Engineer: What is the starting design, and how does it sit on the target?

The target is YcgZ, a two-component-system connector protein from Erwinia: MRQDNFDTQTADMSLYFGAHDAAVPSHQETLGEVVMEILKSGMTVNRQSICAKLLSRLADVSEPDLEKHHHELIAMLFGRES

The binder is an antibody Fv: VH: QVQLQESGPGLVKPSETLSLTCTVSGFSVSKGAWHWVRQAPGKGLEWLGVITYKGLADYNTPFTSRLTISVDTSKNQFSLKLSSVTAADTAVYYCARASGSELAHWGQGTLVTVSS VL: EIVLTQSPDFQSVTPKEKVTITCRASQSVGTDLHWYQQKPDQSPKLLIKHASTLASGIPSRFSGSGSGTDFTLTINSLEAEDAATYYCQQTQASPYTFGQGTKLEIK

Analyst: None of these antibodies has been made or tested, so structures and outcomes alike are predictions. HC and LC mark heavy- and light-chain residues, numbered sequentially along each chain; unmarked residues are the target's.

The site is mostly helical. CDR-H2 lies against Leu58, His71, Ile74 and Phe78, while the CDR-H3 backbone hydrogen-bonds to Ser56 and Asp60. CDR-L3 covers Met43, Gln48, Ser49 and Ala52, and LC Asp32 forms a salt bridge with Lys53. This design is our initial reference.

Engineer: What does leucine in place of LC Ser94 do?

Analyst: The serine, in CDR-L3, only grazes Gln48 and Ala52. By the model, the mutant is far more likely to bind, and it becomes the reference. Leucine packs against Cys51, Ala52, Leu55 and Phe78 and shares a backbone hydrogen bond with Gln48, though LC Tyr96 leaves Ala52. It probably fills a hydrophobic patch that serine is too small and polar to cover.

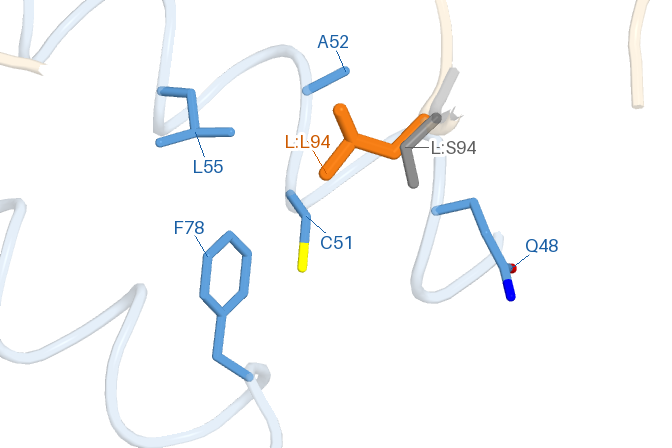
Leucine in place of LC Ser94 beside Cys51, Leu55 and Phe78, with the old side chain gray, the new one orange and target residues blue. Throughout, dashed lines are the polar contacts of just the one model drawn; some don't hold up in repeat predictions, and the text doesn't count them.

Engineer: How about lysine in place of HC Ala33, with tyrosine in place of LC Gln92?

Analyst: The CDR-H1 alanine brushes Leu55, and the CDR-L3 glutamine rests on Met43. Binding is predicted to be far less likely, so the reference stands. The model cannot place this mutant reliably, leaving no contacts to interpret. A charge near hydrophobic Leu55 could be costly, as could a bulky ring near Met43.

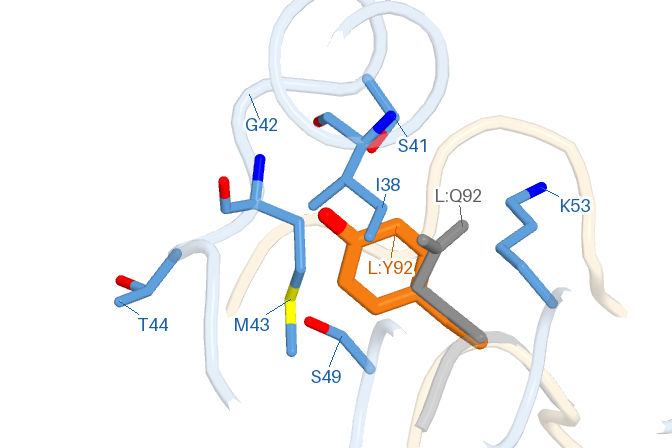
Tyrosine in place of LC Gln92, overlaid on the reference pose near Ser41, Met43 and Lys53.

Engineer: And glutamine in place of HC Ala57, with asparagine in place of LC Leu94?

Analyst: The CDR-H2 alanine skims Phe78 and Gly79, while the leucine covers its hydrophobic patch. This pair is far less likely to bind, by the model, and is dropped. Glutamine meets Arg80 and Ser82, bonding backbone to backbone with the arginine. Asparagine keeps the Gln48 bond but packs only against Ala52. Uncovering Cys51, Leu55 and Phe78 is the likeliest cost, although neither mutation is isolated.

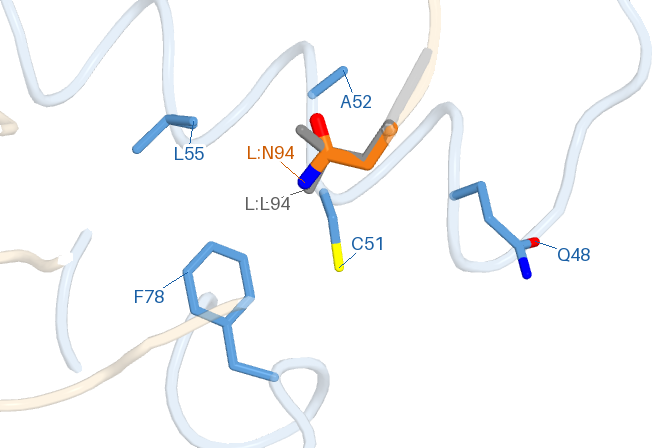
Asparagine in place of LC Leu94, with Gln48, Ala52, Leu55 and Phe78.

Engineer: What happens with phenylalanine in place of LC Gln27?

Analyst: That CDR-L1 glutamine has no lasting contact with the target. The modelled chance of binding hardly moves, and the reference stays. Phenylalanine finds no steady partner either, which suggests the position lies outside the working interface.

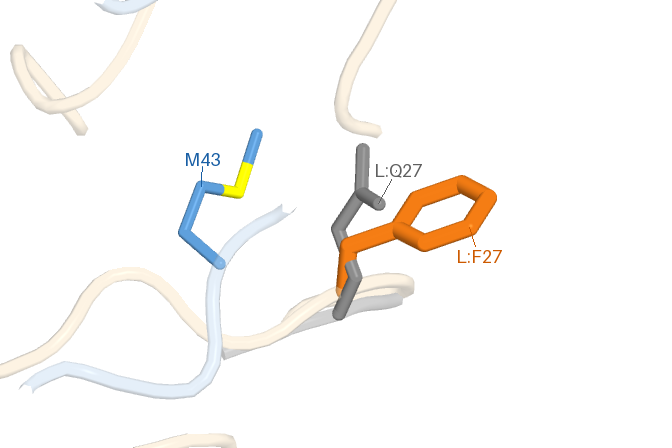
Phenylalanine in place of LC Gln27, shown with Met43.

Engineer: What about valine in place of HC Tyr53, plus tryptophan in place of LC Gln92?

Analyst: The CDR-H2 tyrosine leans on His71, and the glutamine on Met43. The model makes this mutant less likely to bind, so neither mutation is kept. Valine scarcely reaches His71, whereas tryptophan spreads over Ile38, Met43 and Lys53, and HC Lys31 gains a salt bridge to Glu67. Added contacts need not help. Both mutants with an aromatic at LC position 92 fare poorly, hinting at a bad fit, but each carries another mutation.

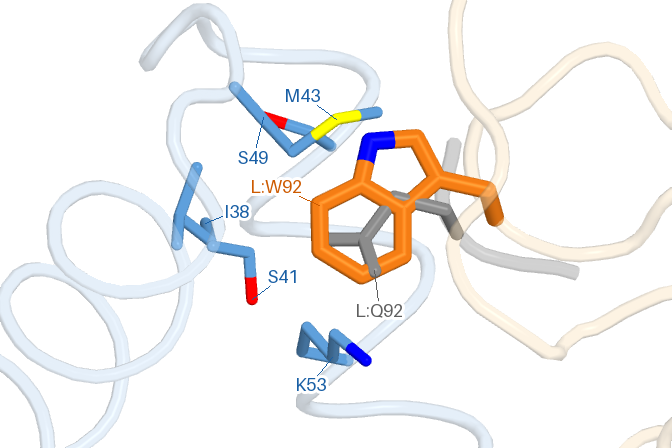
Tryptophan in place of LC Gln92, beside Ile38, Met43 and Lys53.

Engineer: Suppose we have leucine in place of HC Ala57 and threonine in place of HC Tyr59?

Analyst: In CDR-H2, the alanine lightly touches Phe78 and Gly79, and the tyrosine has no stable target partner. Predicted binding is about as likely as before, leaving the reference unchanged. Leucine lies along Arg80, Glu81 and Ser82, and both new residues hydrogen-bond with Arg80. The target's tail may be too mobile to repay these contacts.

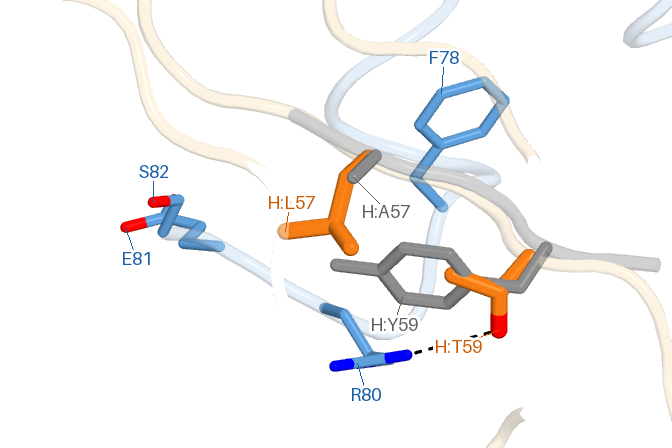
Leucine in place of HC Ala57 and threonine in place of HC Tyr59, with Arg80, Glu81 and Ser82.

Engineer: How does alanine in place of HC Lys54 fare?

Analyst: This CDR-H2 lysine sits against His71. The model sees essentially the same likelihood of binding, so lysine stays. Alanine still contacts His71, implying that the long chain and its charge contribute little.

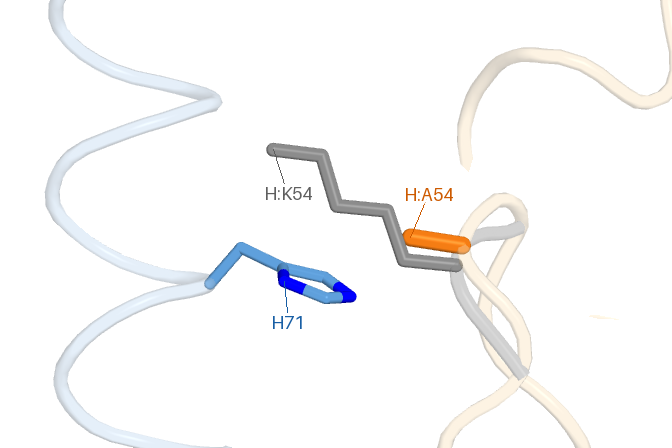
Alanine in place of HC Lys54, next to His71.

Engineer: And serine in place of HC Lys31?

Analyst: In the reference, this CDR-H1 lysine just reaches Ser62 and Glu67. The mutant is about equally likely to bind, by the model, and is not adopted. Serine keeps a faint touch on Glu67, as might be expected at a tolerant edge.

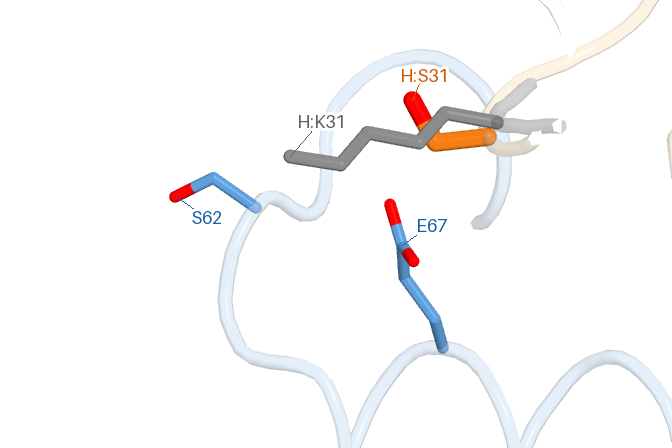
Serine in place of HC Lys31, with Ser62 and Glu67.

Engineer: What comes of serine in place of HC Asp58, with arginine in place of LC Ala93?

Analyst: The CDR-H2 aspartate contacts Phe78, and the CDR-L3 alanine lies on Gln48 and Ser49. The computed prospect of binding is much the same, and the reference holds. Both replacements keep those partners, so arginine's extra reach apparently adds nothing useful.

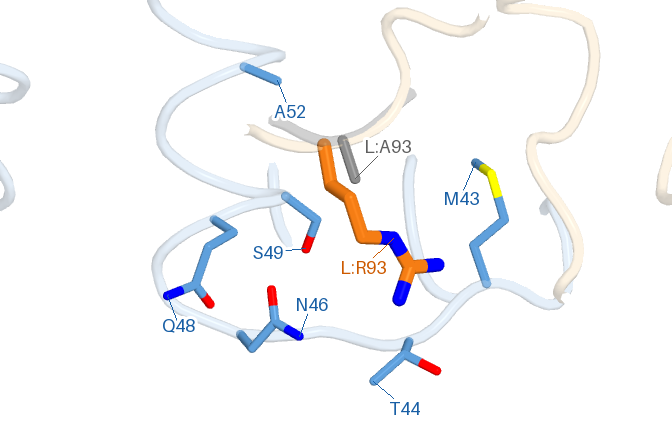
Arginine in place of LC Ala93, near Gln48 and Ser49.

Engineer: What about proline in place of HC Thr52?

Analyst: The threonine, in CDR-H2, nestles against Leu58 and His71 and hydrogen-bonds to the histidine. By the model, binding is about as likely, so threonine remains. Proline instead meets Leu55, Ile74 and Phe78, bonding to His71 through its backbone, and HC Lys31 pairs with Glu67. However, HC Lys54 and HC Leu56 lose His71, and LC Leu94 loses Cys51. The gains and losses plausibly cancel.

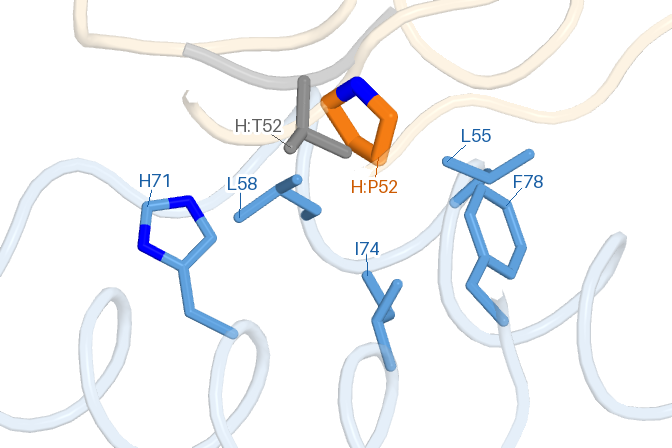
Proline in place of HC Thr52, among Leu55, His71, Ile74 and Phe78.

Engineer: And leucine in place of HC Gly32, together with proline in place of LC Leu94?

Analyst: The CDR-H1 glycine grazes Leu58 and Ala59, while LC Leu94 holds its hydrophobic patch and the Gln48 backbone. Binding becomes far less likely in the model, and the pair is set aside. No trustworthy pose emerges. Proline lacks both leucine's reach and a backbone NH, making it a natural suspect, though the HC mutation may contribute.

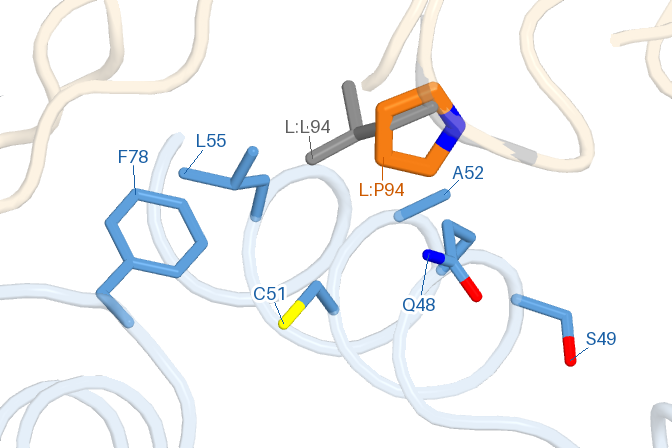
Proline in place of LC Leu94, overlaid on the reference pose near Gln48, Cys51, Leu55 and Phe78.

Engineer: What does glycine in place of HC Tyr53 do?

Analyst: The tyrosine rests on His71. This mutant is more likely to bind, by the model, and becomes the reference, retaining LC Leu94. Glycine hardly touches His71, so the contacts do not explain the gain. Perhaps it lets the loop adopt a more comfortable shape.

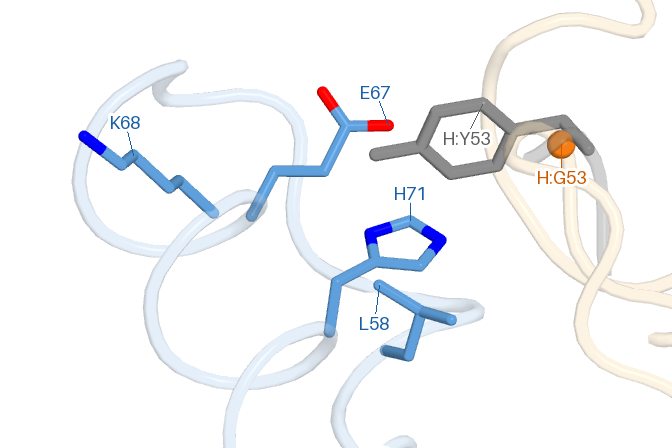
Glycine in place of HC Tyr53, with Glu67, Lys68 and His71.

Engineer: How about asparagine in place of HC Asp58?

Analyst: In the new reference, the aspartate forms a salt bridge with Arg47 and touches Phe78. The predicted likelihood of binding stays about level, and the mutation is not kept. Asparagine retains Phe78 without the bridge, while HC Ala33 gains Leu55 and LC Leu94 loses it. The charge pair seems dispensable.

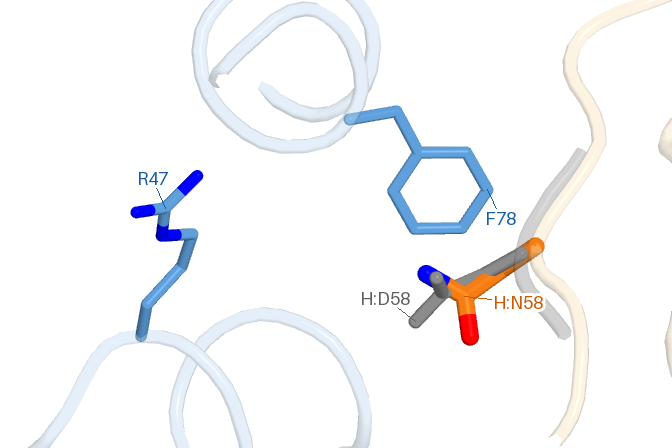
Asparagine in place of HC Asp58, beside Arg47 and Phe78.

Engineer: And glutamine in place of HC Gly32?

Analyst: The glycine now brushes Leu58, Ala59 and Glu67. The model finds binding about equally likely, so the reference is unchanged. Glutamine lies against Ala59 and hydrogen-bonds to its backbone, but HC Gly100 loses its bond to Asp60, and HC Val50 replaces HC Leu56 on Phe78. It looks like an even trade.

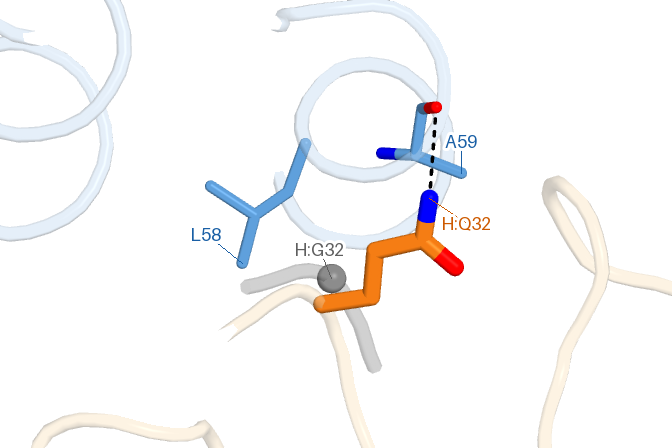
Glutamine in place of HC Gly32, near Leu58 and Ala59.

Engineer: What happens with valine in place of HC Ala33 and methionine in place of HC Asp58?

Analyst: The alanine skims Leu55, and the aspartate engages Arg47 and Phe78. By the model, the mutant is more likely to bind, making it the reference. Valine packs against Leu58 and Ala59, and methionine against Leu55, Ile74 and Phe78. The salt bridge disappears, HC Leu56 leaves Phe78, and LC Leu94 leaves Ala52. Better hydrophobic coverage probably outweighs those losses, though neither mutation can take sole credit.

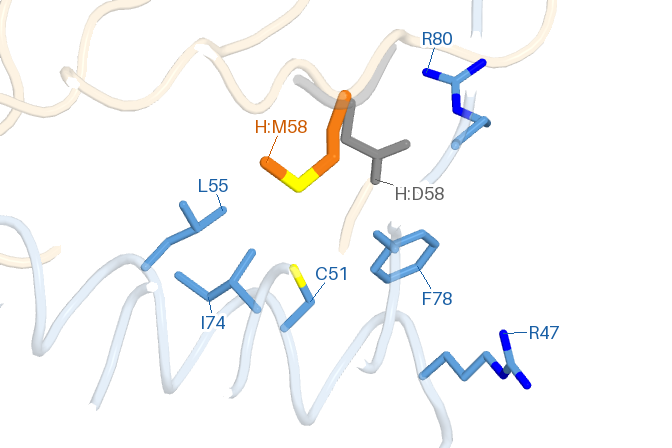
Methionine in place of HC Asp58, with Arg47, Leu55, Ile74 and Phe78.

Engineer: Where does that leave the design?

Analyst: That mutant is the best overall, carrying LC Leu94, HC Gly53, HC Val33 and HC Met58. The model is confident of its interface and finds it far more likely to bind than the start.

Its sequence is: VH: QVQLQESGPGLVKPSETLSLTCTVSGFSVSKGVWHWVRQAPGKGLEWLGVITGKGLAMYNTPFTSRLTISVDTSKNQFSLKLSSVTAADTAVYYCARASGSELAHWGQGTLVTVSS VL: EIVLTQSPDFQSVTPKEKVTITCRASQSVGTDLHWYQQKPDQSPKLLIKHASTLASGIPSRFSGSGSGTDFTLTINSLEAEDAATYYCQQTQALPYTFGQGTKLEIK

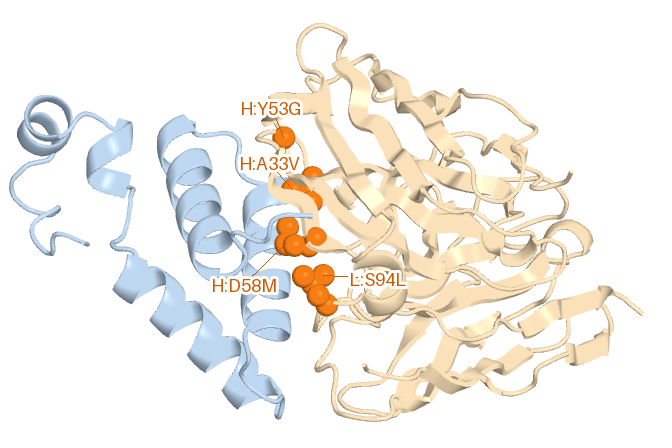
The whole final complex, with the target pale blue, the binder pale orange and side chains that differ from the start as orange spheres.

Engineer: So what does this target want from a binder?

Analyst: The predictions favor nonpolar side chains over Cys51, Leu55, Leu58, Ile74 and Phe78. LC Leu94 has the clearest support, with HC Val33 and HC Met58 supported as a pair. They also prefer glycine to tyrosine at HC position 53. Polar contacts surround this core: HC Thr52 with His71, LC Asp32 with Lys53, and the CDR-H3 backbone with Ser56 and Asp60. Extra contacts with the target's tail bring no evident benefit.

The predictions lean against asparagine or proline at LC position 94, large aromatics at LC position 92 and lysine at HC position 33, though each of those warnings rests on paired mutations.